Mutating a nanobody against an HTH domain-containing protein

A surface that mixes hydrocarbon side chains with charged and polar groups sets a binder two tasks: it must shield the oily parts from water, and it must leave the polar parts either solvated or paired. The target here, a helix-turn-helix (HTH) domain-containing protein, presents such a surface to a nanobody.

Target sequence: MKTQNDLLGVLSRHIGRERAAGAAALARELGIDTRQLRKLVSELRLEGIAVCAHPRDGYYIAETVEELEETCQFLHARSMHALTLESRLRKIPLSDLIGQLHLRT

Starting nanobody: QWQLVESGGGLVQAGGSLRLSCTASGFTLSNFLNGWYRQTAGNEREWVAFIEPRGSTNYADSVKGRFTISRDNAKNTVYLQMNSLKPEDTAVYYCATFVGTPTRVGVYWGQGTPVTVSS

Backbone model:
């Protein structure tokens, strides 16, 4: 059974964007599918480990503040898209939905 | 400036024990996730144990029940107590700290301390 710590062990060899590893390659090395890999990435991020993703290059551990910020901006955009979809389904303005959640923008 | 220095490696017979130490300078270990890795010749580094800032510990299956990670915050030092050692535990042991602050991000490694377990 593979855990987020097993992924962290593998990712310790992939520090910095230039050493990123593709999702398929990481999943193959761990003997898991890419869905499980994404779950483990999420678990590491929830623990505060700076696991970054680049669409073309794969996953890596950040070695600069700029790399971490790029990943955080991507995550922020996905979250705002999800909130936009929710606001449309509920037929309320996005600003009202954000106000109900007391979220920072 | 930020450094990790391992010590405590050596030669020991199977069934024996060693305690590895890793002392940090330039930063406070307990602010970050700390861990031990090991590497045999021709192989990739593998995870051994982690200790979280709040003290929770995690172990690889191959060492669970035999190895204990601990930290002394006053000495800014993390330890790996290795008991019931086996020849397959022979490796260079590295400590690591996973750093994430607004101004500094990365994985910091020590130089490694070799451990040899003879049969």
């Amino acid at each position: 059974m593979k855990t987020q710590n097993d992924l962290l062990g593998v990712l310790s060899r992939h520090i910095g964007r230039e050493r990123a590893a593709g999702a398929a390659a990481l999943a193959r090395e761990l003997g898991i599918d890419t869905r499980q890999l994404r779950k483990l990435v999420s678990e590491l991020r929830l623990e505060g480990i700076a696991v970054c993703a680049h669409p073309r290059d794969g996953y890596y551990i950040a070695e600069t503040v700029e790399e971490l910020e790029e990943t955080c901006q991507f995550l922020h955009a996905r979250s705002m898209h999800a909130l936009t979809l929710e606001s449309r389904l509920r037929k309320i303005p996005l600003s009202d939905l954000i106000g109900q959640l007391h979220l920072r923008t | 400036q930020w450094q990790l220095v391992e010590s405590g490696g050596g030669l020991v017979q199977a069934g024996g024990s060693l305690r590895l130490s890793c002392t940090a300078s330039g930063f406070t270990l307990s602010n970050f996730l700390n861990g031990w890795y090991r590497q045999t010749a021709g192989n990739e580094r593998e995870w051994v144990a982690f200790i979280e800032p709040r003290g929770s510990t995690n172990y690889a299956d191959s060492v669970k029940g035999r190895f204990t990670i601990s930290r002394d915050n006053a000495k800014n030092t993390v330890y790996l107590q290795m008991n019931s050692l086996k020849p397959e535990d022979t490796a260079v042991y590295y400590c690591a700290t996973f750093v994430g602050t607004p101004t500094r991000v990365g994985v910091y490694w020590g130089q490694g301390t070799p451990v040899t377990v003879s049969s």

All structures, and all judgments of whether a mutation strengthens, weakens or maintains binding, are computed rather than measured. Residues are numbered sequentially along each chain, not by an antibody scheme. Each variant is built on and compared with the current lead, initially the starting nanobody.

The first variant, L33→I/V105→I/V107→L, is predicted to be harmful. In the lead, L33 in CDR1 rests on target L8 and I49, while in CDR3, V105 meets target A62 and V65, and V107 meets target I15. All three stay aliphatic, so shape may matter, but the variant cannot be placed reliably enough to tell.

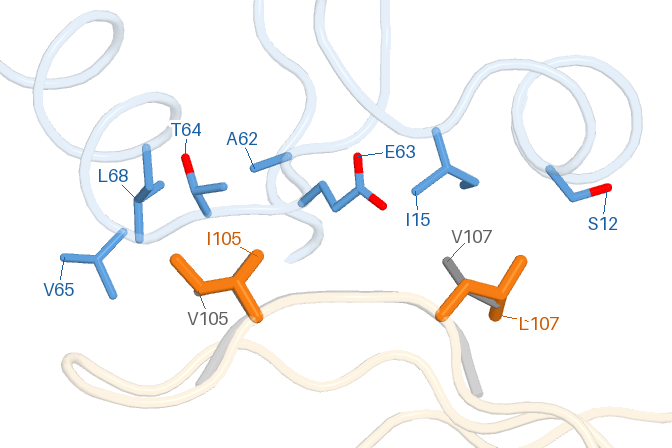
V105→I and V107→L near target I15, A62 and V65, with old side chains in gray, new ones in orange and target residues in blue. Only one of the repeated predictions is pictured each time, with dashes for its possible hydrogen bonds; only those that persist from model to model count as bonds in the text.

With G100→N, predicted affinity increases greatly. This CDR3 glycine has no stable contact, whereas asparagine hydrogen-bonds to the backbone of target G48. Loops often leave backbone groups available for pairing, and this bond plausibly anchors CDR3. Binder F50 also gains contact with target G9, although binder E44 loses its salt bridge to target R13. The variant becomes the current lead.

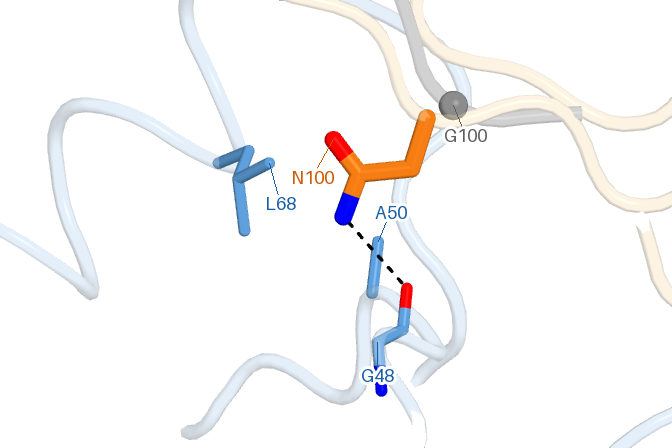
G100→N beside target G48, A50 and L68.

N58→I is predicted to diminish binding. In CDR2, N58 both touches and hydrogen-bonds to target N5. Isoleucine keeps the contact but cannot form the bond, which suggests that the target amide prefers a polar neighbor here.

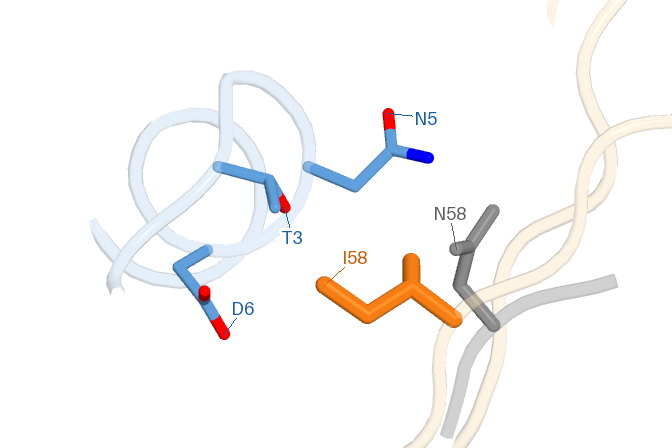
N58→I beside target T3, N5 and D6.

E52→W makes the modelled interaction stronger. The CDR2 glutamate sits near target E47, another negative charge. Tryptophan instead lies against target E47 and I49 and hydrogen-bonds to target N5, so relief of repulsion and added packing probably both contribute. The salt bridge from binder E44 to target R13 also returns. W52 is carried forward.

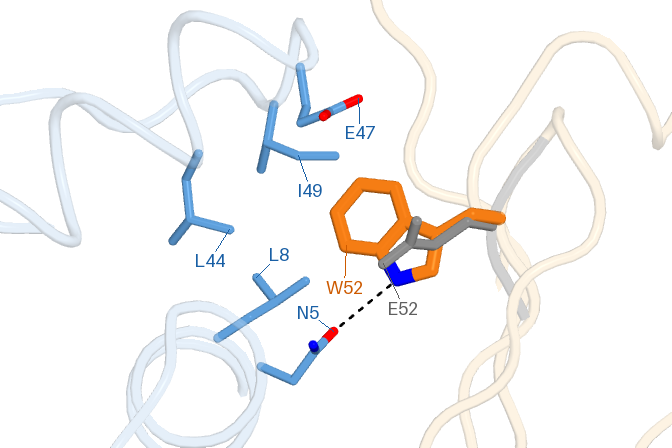
E52→W among target N5, E47 and I49.

F50→L/N58→D/V107→E sharply decreases predicted affinity. The lead's F50, N58 and V107 contact target L8, N5 and I15, respectively. With no dependable model of the variant complex, the loss of an aromatic ring and the arrival of a charge beside target I15 are only possible causes.

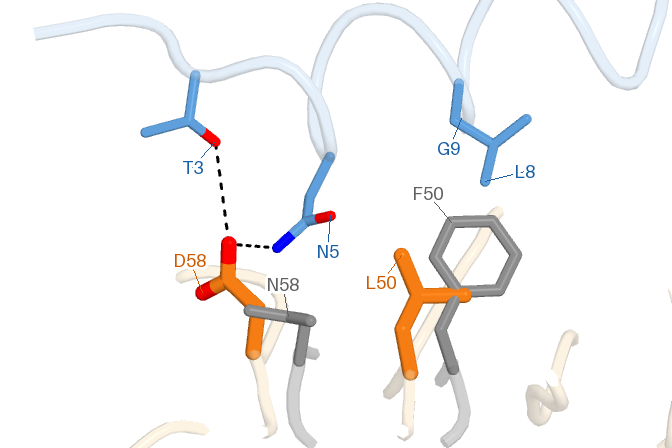
F50→L and N58→D near target N5, L8 and G9.

L33→F/V105→L/V107→Y is predicted to be very harmful. F33 adds contact with target L8, and Y107 spreads beyond target I15 to L8, S12 and I61. However, L105 loses target V65, and binder F98 shifts from target L8 to A50. The larger side chains may be disturbing the existing fit: touching more of the target need not mean fitting it better.

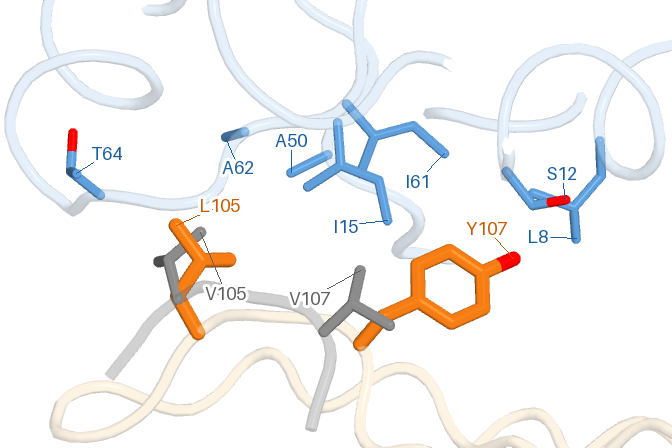
V105→L and V107→Y among target L8, S12, I15, I61 and A62.

L33→Q/R104→K/V107→I is predicted to boost binding. Position 33 trades target I49 for L8, position 104 still only grazes target V65, and position 107 stays on target I15. Elsewhere, binder W47 gains a hydrogen bond to target D6, F98 reaches target S12, and V105 reaches target E63. The interface may settle more closely, though no single mutation can take the credit. All three enter the current lead.

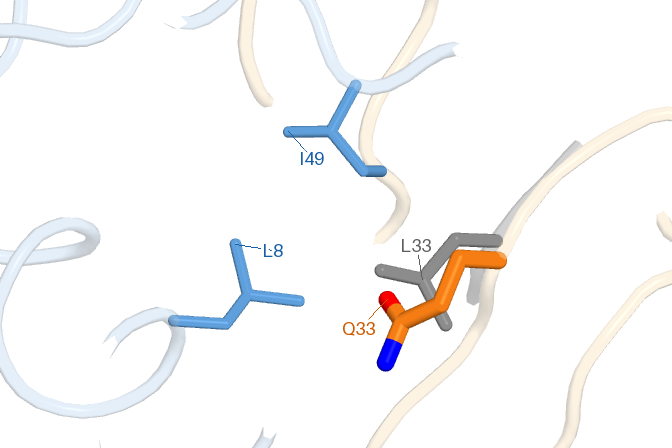
L33→Q beside target L8 and I49.

With T103→V/V105→K/I107→S, the modelled interaction gets much weaker. In the lead, T103 is peripheral, but V105 covers target A62 through V65 and I107 covers target I15. Putting charged or polar groups at these two packing positions is a likely cause, although the variant's placement is too uncertain to confirm it.

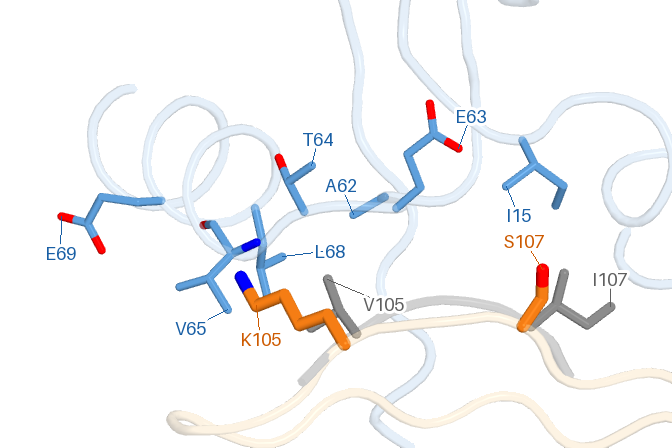
V105→K and I107→S, overlaid on the lead's pose, near target I15 and A62 through V65.

N58→D on its own is predicted to be harmless, with no clear benefit. Aspartate keeps the contact with target N5 and hydrogen-bonds to it, while other contacts are both gained and lost. Together with the isoleucine result, this suggests that hydrogen-bonding ability matters here. The lead retains N58.

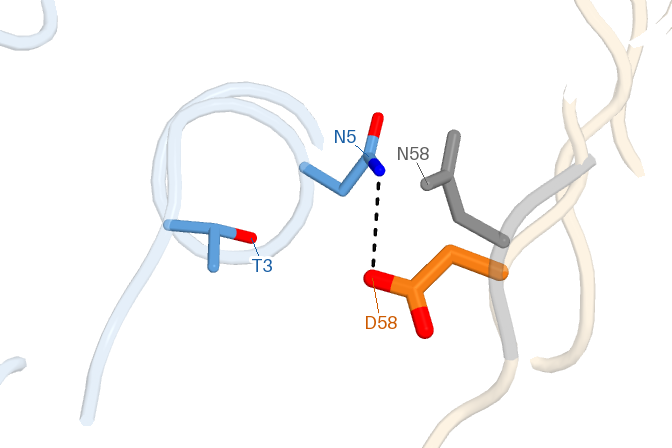
N58→D beside target T3 and N5.

R54→S/G106→N/I107→V leaves predicted affinity about the same. Position 54 gives up a marginal contact with target E47, position 106 still just brushes target A62 and E63, and valine maintains the packing on target I15. New contacts, including a hydrogen bond from binder R45 to the backbone of target S12, bring no net gain, and the mutations are not kept.

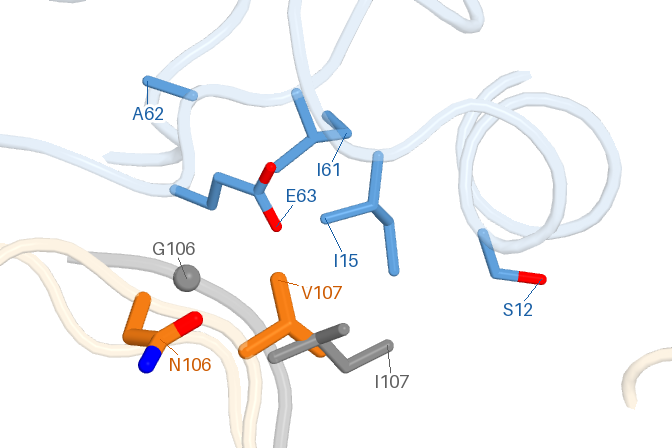
I107→V and G106→N near target I15, A62 and E63.

F50→K is predicted to diminish binding severely. The CDR2 phenylalanine lies against target N5 and L8 on a helix, whereas lysine retains only N5. A flexible, charged chain is probably a poor substitute for a ring covering leucine. Binder V105 also loses target E63.

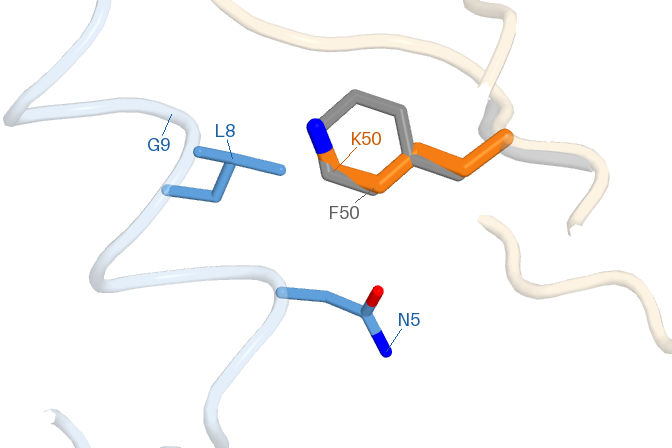
F50→K beside target N5, L8 and G9.

For L29→V/K104→P/I107→V, predicted affinity decreases steeply. Position 29 has no lasting contact in either form, position 104 loses only a faint touch on target V65, and V107 still meets target I15. The contacts do not explain the drop. Since I107→V also appears in a neutral variant, altered loop conformation from P104 or V29 is a reasonable suspicion.

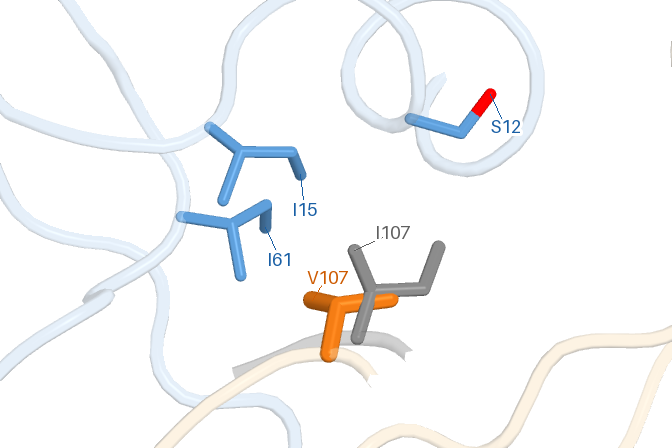
I107→V beside target S12, I15 and I61.

F50→Y is predicted to be neutral. Tyrosine preserves the packing on target N5 and L8 and adds hydrogen bonds to the backbone of target N5 and G9. Those bonds may merely repay the cost of removing water from the hydroxyl. The ring appears to be what counts, and F50 stays.

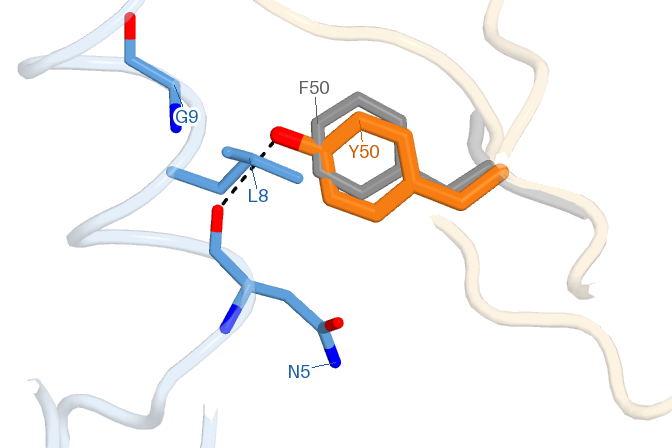
F50→Y beside target N5, L8 and G9.

Q33→N/R54→E/V105→I greatly weakens the modelled interaction. The shorter N33 leaves target L8, E54 brings a negative charge near target E47, and I105 exchanges target E63 for L68. Binder W47 also loses its hydrogen bond to target D6. Repulsion would echo the situation with E52, but its share cannot be separated from the packing changes.

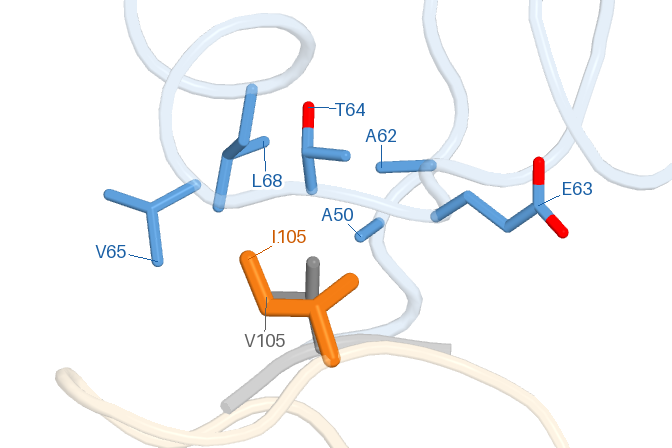
V105→I among target A62 through V65 and L68.

N100→G/T103→P/I107→L is predicted to be harmful. Returning to glycine removes the hydrogen bond to target G48. P103 remains at the fringe of target V65, and L107 touches target S12 as well as I15, while binder W109 loses target S12. Given the effect of G100→N alone, the missing bond probably contributes.

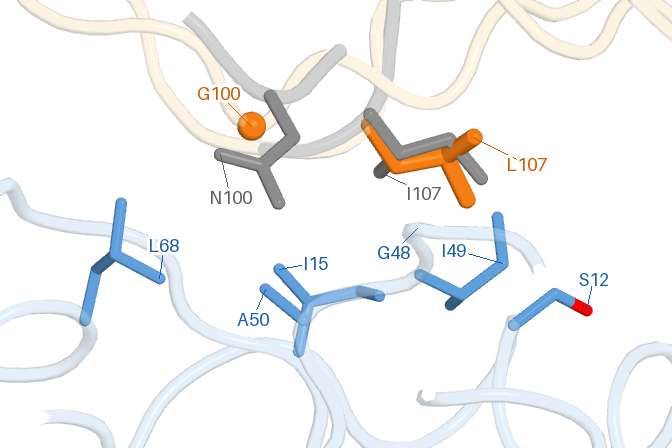
I107→L and N100→G near target S12, I15 and G48.

With V105→R, predicted affinity decreases. Arginine keeps target A62, E63 and V65 and reaches L68, but loses T64 and forms no salt bridge with E63. Compact valine seems to suit this junction of loop and helix better than a long, charged chain.

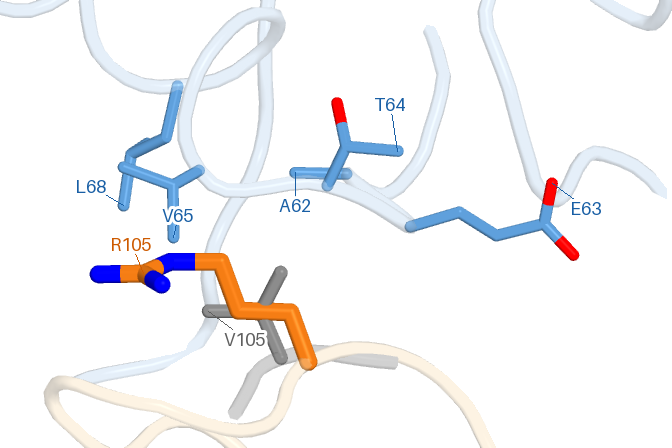
V105→R among target A62 through V65 and L68.

The best design overall carries L33→Q/E52→W/G100→N/R104→K/V107→I and is predicted to bind far more strongly than the starting nanobody.

Final sequence: QWQLVESGGGLVQAGGSLRLSCTASGFTLSNFQNGWYRQTAGNEREWVAFIWPRGSTNYADSVKGRFTISRDNAKNTVYLQMNSLKPEDTAVYYCATFVNTPTKVGIYWGQGTPVTVSS

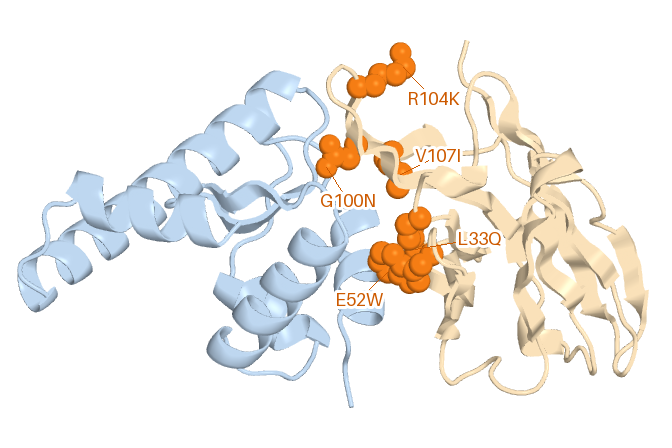
The final complex, with the target in pale blue, the binder in pale orange and side chains that differ from the start as orange spheres.

Against this target, the predictions favor aromatic and compact aliphatic packing supported by well-placed polar groups. The clearest evidence is for asparagine at binder position 100 to pair with the backbone of target G48, tryptophan at 52 against target E47 and I49, and phenylalanine or tyrosine at 50 over target N5 and L8. Position 58 suits asparagine or aspartate beside target N5, and 105 suits valine against target A62 through V65. Combined mutations suggest isoleucine or valine at 107 for target I15, and show that glutamine is accommodated at 33. Binder Y37, E44, W47, F98 and W109 complete the modelled interface, but alternatives there are untested.

The predictions argue against negative charge near target E47, lysine at 50, isoleucine at 58 and arginine at 105. More tentatively, they also disfavor other enlargements at 105, bulky or polar residues at 107, and proline at 104.